Biochemist: The target is a DUF458 domain-containing protein from Bacillota: MKSRTFGDVSVEQMVKLINDYIQKEKGYEYKISIGTDSQNKSLTKVVIVVAVHRVGKGGIFFYDIKYVPRISSIRQKIYYETTLSLELASLISQSFAEQNIQQDIEIHADIGINKRGKTYELINEITGWIKGAGYRYQIKPYSTTASCIADRLSK

The starting design is a 91-residue minibinder: SRERDRAIERRLTAVALLVVPIIVHYFEGPRPAQRVQAAAARAGSPAEARRGFRRVLRRLSRHGSPPFDVLAPVAERLIRRADEADRRRRQ

Backbone model:
């Protein structure tokens, strides 16, 4: 994972930094979210973001960028994005447990309620997967922090 | 701790239970994906379910396509880490 402030960090180091960020100022409500976005170039550029939002006061984020063989189907891209977000969430949850950190994770999916959009038909399936894995979720327009950052970085 | 490792195994298996049928749906359609889900639900243990997932992934590897190359490594990492947590729990 990459951070403008901390450089390259492992998941374990990122989790420690997240906890330090929260513990420095305990008077705020914090939301931890994970979002993934992908854009087709000659390969598919994939951006994964972990965002820590201090409600009313900004936040910090961590990201990773990778390129994979081109994924032509929008349905397949959404499945892949969701799978990567859930994998990273499981790694962070494992690290929270190992470090005795009690924090919830919210998955932001870049799927919307627009019936003309290709992602509309996936809403029930994707949200069902996220809930089934034990995480909260947000979709458009409420997937604002991690998904917005991931979308900007994927372009 | 033993309770922590059980929780880790359970969560990783739950995520793999969602991911593997997605891959099956991708290559083989909705009915084979439902059969894989049903087989996992009938498994006598999380470990049995994961062994079933490994067999499914081996079968799918014969396709050798870019979508398999992207999605299957994620499922395999989840299964491996769940197996590791199970081994730690059992000492």
């Amino acid at each position: 994972m990459k951070s403008r402030t901390f450089g390259d960090v492992s998941v374990e180091q990122m989790v420690k930094l997240i906890n330090d960020y929260i513990q420095k100022e305990k008077g705020y409500e914090y939301k931890i979210s994970i979002g993934t976005d992908s854009q087709n170039k000659s390969l598919t550029k994939v951006v994964i973001v972990v965002a820590v939002h201090r409600v009313g006061k900004g936040g910090i984020f961590f990201y990773d960028i990778k390129y994979v063989p081109r994924i032509s189907s929008i349905r397949q891209k959404i499945y892949y994005e969701t799978t990567l977000s859930l994998e990273l969430a499981s790694l962070i949850s494992q690290s929270f447990a190992e470090q005795n950190i009690q924090q919830d994770i919210e998955i932001h999916a870049d799927i919307g309620i627009n019936k003309r959009g290709k992602t509309y038909e996936l809403i029930n399936e994707i949200t069902g997967w996220i809930k089934g894995a034990g995480y909260r979720y947000q979709i458009k327009p409420y997937s604002t922090t991690a998904s917005c950052i991931a979308d900007r970085l994927s372009k | 701790s033993r309770e922590r490792d059980r929780a880790i195994e359970r969560r990783l298996t739950a995520v793999a239970l969602l991911v593997v049928p997605i891959i099956v749906h991708y290559f083989e359609g909705p009915r084979p994906a439902q059969r894989v889900q049903a087989a996992a639900a009938r498994a006598g243990s999380p470990a049995e379910a994961r062994r079933g997932f490994r067999r499914v992934l081996r079968r799918l590897s014969r396709h050798g396509s870019p979508p398999f190359d992207v999605l299957a490594p994620v499922a395999e990492r989840l299964i491996r880490r769940a197996d590791e947590a199970d081994r730690r729990r059992r000492q």

How does it sit?

Structural biologist: All structures and binding outcomes here are computed, and none is measured. Two binder helices lie against a mostly helical face. On helix 1, Val15, Leu18, Val19 and Ile22 cover the target's Tyr79, Thr83, Leu86 and Trp129, while Arg11 hydrogen-bonds to target Tyr135. On helix 4, Val70 and Leu71 meet target Tyr80, and Arg77 forms a salt bridge with target Glu87.

Biochemist: What does the binder swap Arg81→Met do to predicted binding?

Structural biologist: Negative. Arginine rests against target Leu91, whereas the methionine design has no reliable placement. This suggests the position needs more than a greasy contact. The start remains the running best.

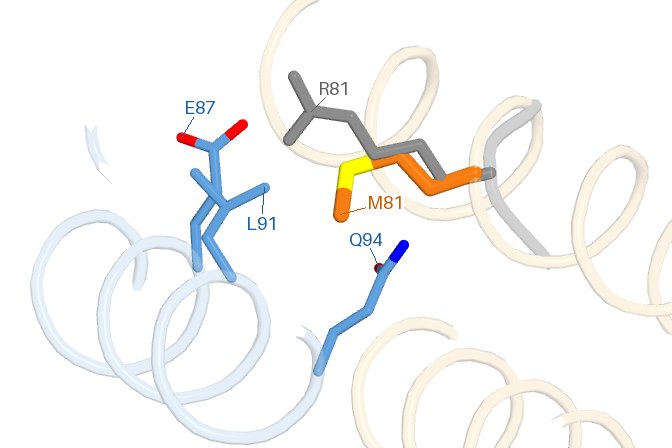
Arg81→Met beside target Glu87, Leu91 and Gln94, with the old side chain gray, the new one orange and target residues blue. Here and below, any dashes link polar atoms that lie close in one sampled model; the text counts only contacts that most of the models share.

Biochemist: Does the Val70→Leu design gain or lose affinity?

Structural biologist: It gains predicted affinity and becomes the running best. Both side chains touch target Val68 and Tyr80, but leucine trades the target's Pro69 for Ile71, and binder Leu71 picks up target Thr83. The longer side chain probably fills this hydrophobic patch better.

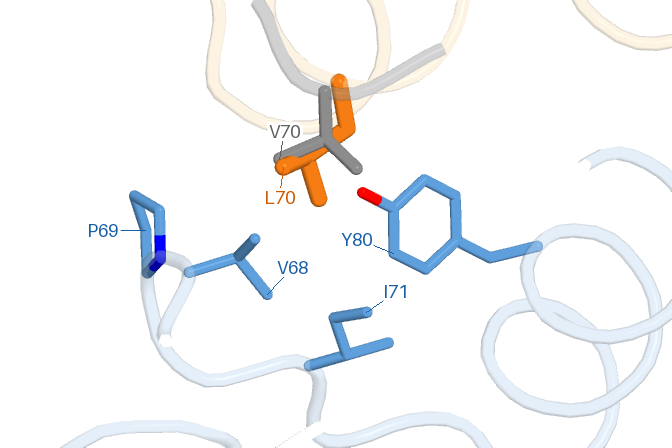
Val70→Leu among target Val68, Pro69, Ile71 and Tyr80.

Biochemist: Does Arg11→Gly improve affinity?

Structural biologist: No, predicted affinity drops. In the running best, arginine hydrogen-bonds to target Ser93 and Tyr135 and lies against that tyrosine. Glycine makes no lasting contact and may also loosen helix 1. Binder Arg81 loses its hydrogen bond to target Ser90 too.

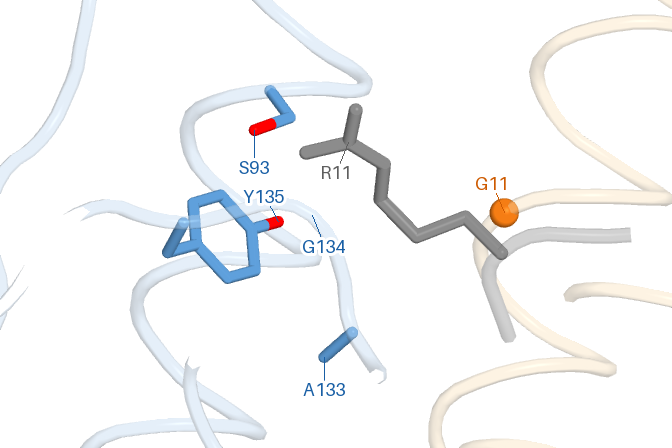
Arg11→Gly near target Ser93, Ala133 and Tyr135.

Biochemist: And the effect of Arg11→Gln?

Structural biologist: Negative, by prediction. Glutamine keeps the hydrogen bond to target Tyr135, but loses the packing there and the bond to Ser93. Binder Val74 gains target Thr83, while binder Val15 loses target Leu86. One hydrogen bond apparently cannot replace arginine's contacts.

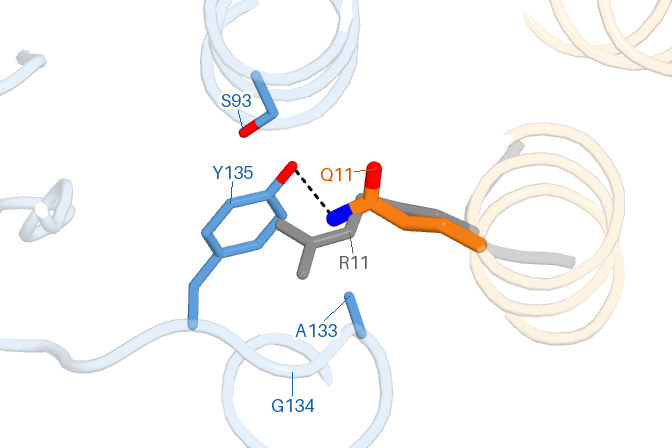
Arg11→Gln near target Ser93, Ala133 and Tyr135.

Biochemist: Does Arg77→Ile gain or lose affinity?

Structural biologist: It loses a great deal of predicted affinity. Isoleucine cannot form the salt bridge to target Glu87, and the binder's placement becomes uncertain. That charge pair likely anchors helix 4.

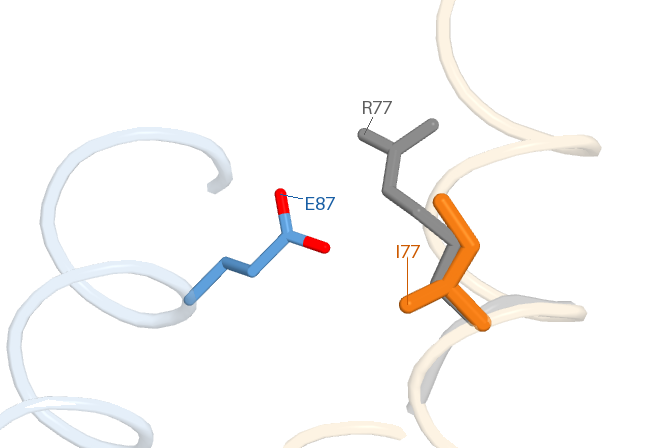
Arg77→Ile, overlaid on the earlier design's pose, beside target Glu87.

Biochemist: Do Val74→Ile and Arg77→Val together improve affinity?

Structural biologist: No, predicted affinity falls sharply. Both original residues meet target Glu87, one by packing and one by charge, and the new design has no dependable pose. Losing the salt bridge is a plausible cause, though the swaps aren't separated.

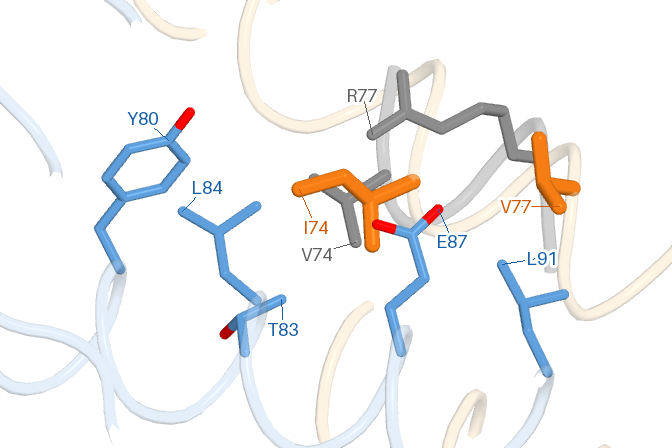
Val74→Ile and Arg77→Val facing target Thr83, Leu84 and Glu87.

Biochemist: What's the effect of Arg11→Ile with Pro67→Phe?

Structural biologist: Strongly positive in the prediction, and both enter the running best. Proline only grazes target Gln76, whereas phenylalanine on helix 4 lies against Gln76, Tyr79 and Tyr80. Isoleucine gives up arginine's hydrogen bonds and just brushes target Ser93, Ala97 and Tyr135. Elsewhere, helix 1 gains contacts with target Leu86, Ser90 and Glu98, while helix 4 loses some with Thr83 and Glu87. Aromatic packing may help, but neither swap can take the credit alone.

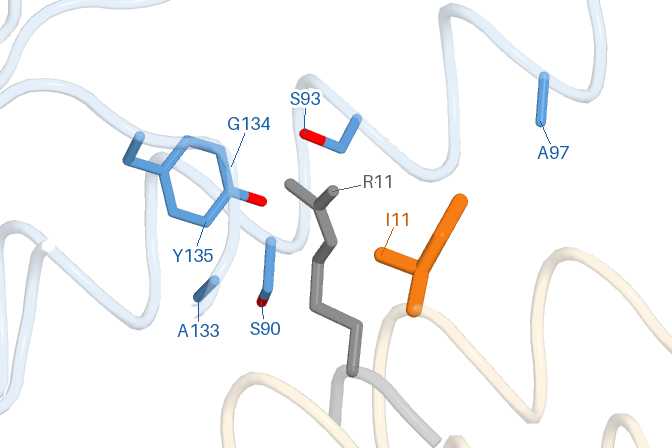
Arg11→Ile near target Ser93, Ala97 and Tyr135.

Biochemist: Does Leu18→Ala gain or lose affinity?

Structural biologist: It gains modelled affinity and is carried forward. Leucine touches target Leu86, Ile130 and Ala133, while alanine sits against target Trp129. A smaller side chain may let helix 1 settle more comfortably.

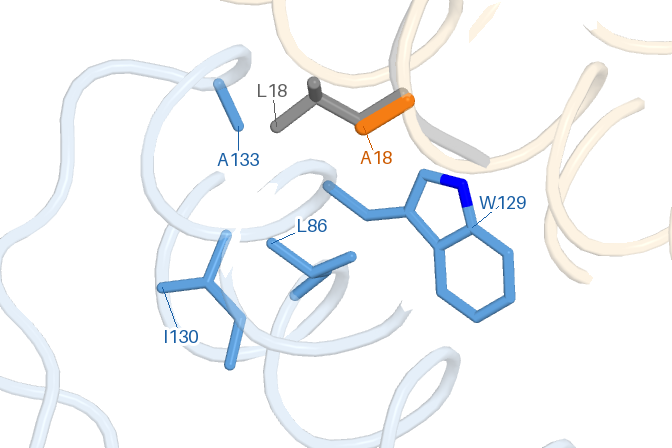
Leu18→Ala among target Leu86, Trp129, Ile130 and Ala133.

Biochemist: Does Val15→Met improve on that?

Structural biologist: No, expected affinity drops. Both residues contact target Leu86, Ser90 and Tyr135, but binder Ile8 loses target Ala97. Perhaps the longer, more flexible methionine nudges the helix where compact valine already fits.

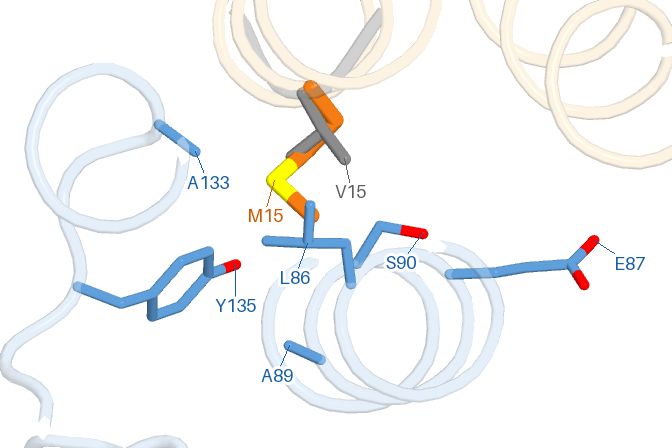
Val15→Met beside target Leu86, Ser90 and Tyr135.

Biochemist: What does Phe67→Asn do to predicted binding?

Structural biologist: Neutral, so phenylalanine stays. In the running best it contacts target Gln76 and Tyr80, while asparagine only skims Gln76. New contacts from binder Ala14 to target Ala133 and binder Ile22 to target Thr82 may compensate. The ring appears dispensable here.

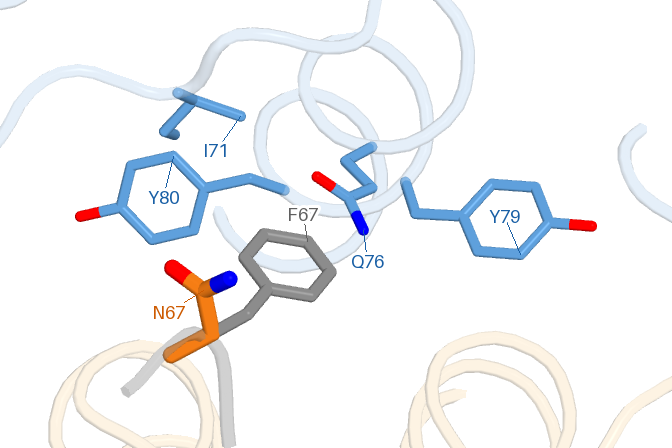
Phe67→Asn near target Gln76, Tyr79 and Tyr80.

Biochemist: Does the reversal Ile11→Arg gain or lose affinity?

Structural biologist: Neither; predicted affinity is about the same, and isoleucine stays. Arginine restores the hydrogen bonds to target Ser93 and Tyr135, but binder Arg4 and Ile8 lose target Glu98. So either residue from the paired swap can be replaced singly in this background, leaving that large gain without a simple explanation.

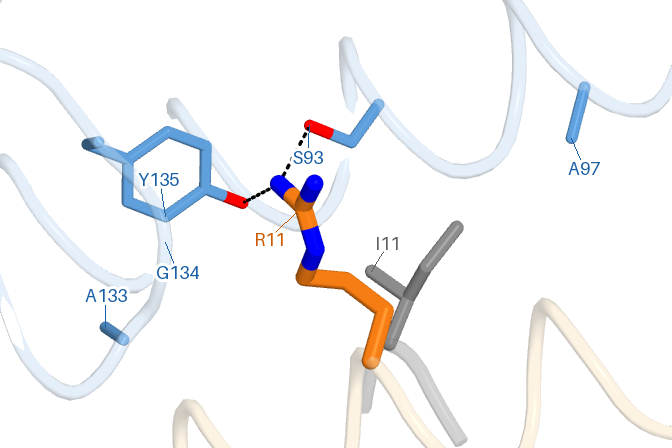
Ile11→Arg near target Ser93, Ala97 and Tyr135.

Biochemist: Do His25→Arg and Tyr26→Leu improve affinity?

Structural biologist: No, computed affinity is steady, and neither is kept. On helix 1, arginine retains histidine's packing with target Tyr79, Glu125 and Trp129. It trades a hydrogen bond to Tyr79 for a salt bridge to Glu125, but approaches the target's positively charged Arg75. Leucine still touches target Gln76 and Tyr79, without tyrosine's Gln76 hydrogen bond or Arg75 contact. Binder Phe67 shifts from target Tyr80 to Ile71. Gains and losses may cancel.

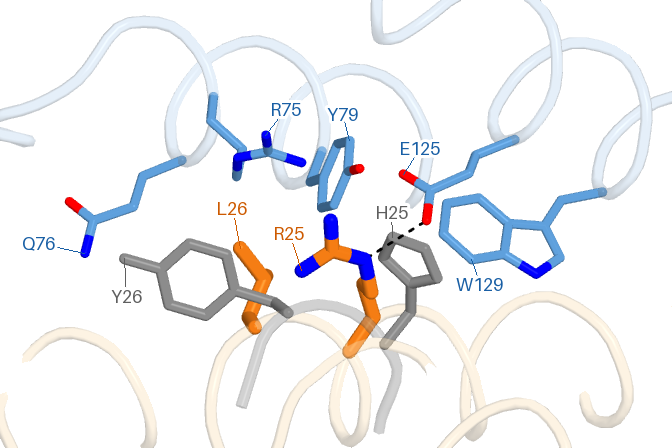
His25→Arg and Tyr26→Leu among target Arg75, Gln76, Tyr79, Glu125 and Trp129.

Biochemist: What's the effect of Arg4→Val?

Structural biologist: Neutral, as modelled, so arginine remains. Either residue rests on target Ala97 and Glu98, although with valine binder Ile8 loses Ala97. Charge seems unimportant at this end of helix 1.

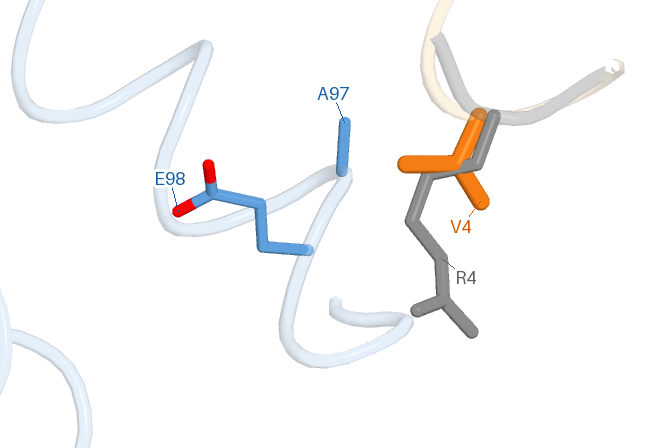
Arg4→Val beside target Ala97 and Glu98.

Biochemist: Does Tyr26→Ile gain or lose affinity?

Structural biologist: Neither, in the prediction, and tyrosine stays. Isoleucine keeps target Tyr79 but drops Arg75 and Gln76, while binder Phe67 gains target Ile71. Tyrosine's hydrogen bond again looks optional.

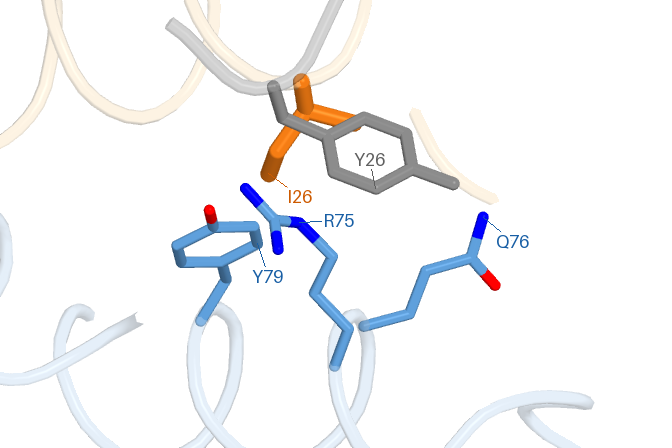
Tyr26→Ile near target Arg75, Gln76 and Tyr79.

Biochemist: Does Arg88→His improve affinity?

Structural biologist: No, predicted affinity holds steady, and the running best stands. Arginine on helix 4 hardly reaches target Gln94 and Glu98, and histidine makes no consistent contact, so there is probably little to lose.

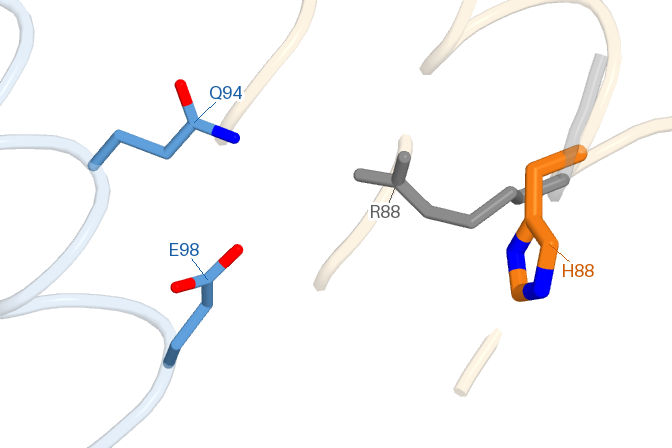
Arg88→His near target Gln94 and Glu98.

Biochemist: Which design is best overall?

Structural biologist: The one carrying Arg11→Ile, Leu18→Ala, Pro67→Phe and Val70→Leu, predicted to bind far better than the start: SRERDRAIERILTAVALAVVPIIVHYFEGPRPAQRVQAAAARAGSPAEARRGFRRVLRRLSRHGSPFFDLLAPVAERLIRRADEADRRRRQ

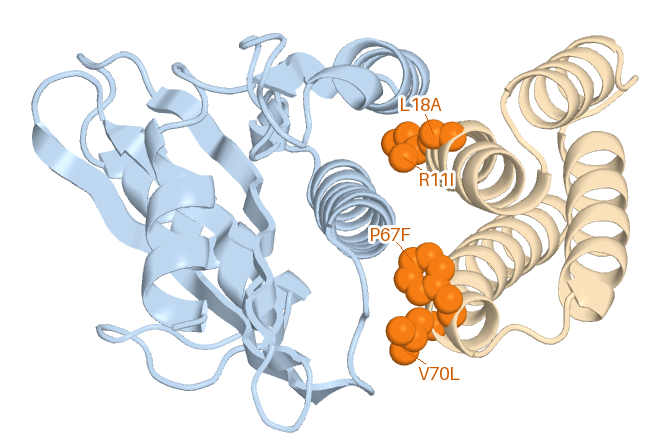
The final complex, with the target pale blue, the binder pale orange and side chains that differ from the start as orange spheres.

Biochemist: What does this target want from a binder?

Structural biologist: The predictions favor two helices covering the target's Tyr79, Tyr80, Leu86 and Trp129 with mostly hydrophobic side chains. Alongside them, binder Arg77 pairs with target Glu87, and binder Arg81 hydrogen-bonds to target Ser90 and Gln94.

On the binder, they favor leucine at 70, small alanine at 18, compact valine at 15, and isoleucine or arginine at 11. Positions 4, 25, 26, 67 and 88 tolerate the replacements tried in the best design. The predictions argue against glycine or glutamine at 11, methionine at 15 or 81, and above all a hydrophobic residue in place of Arg77.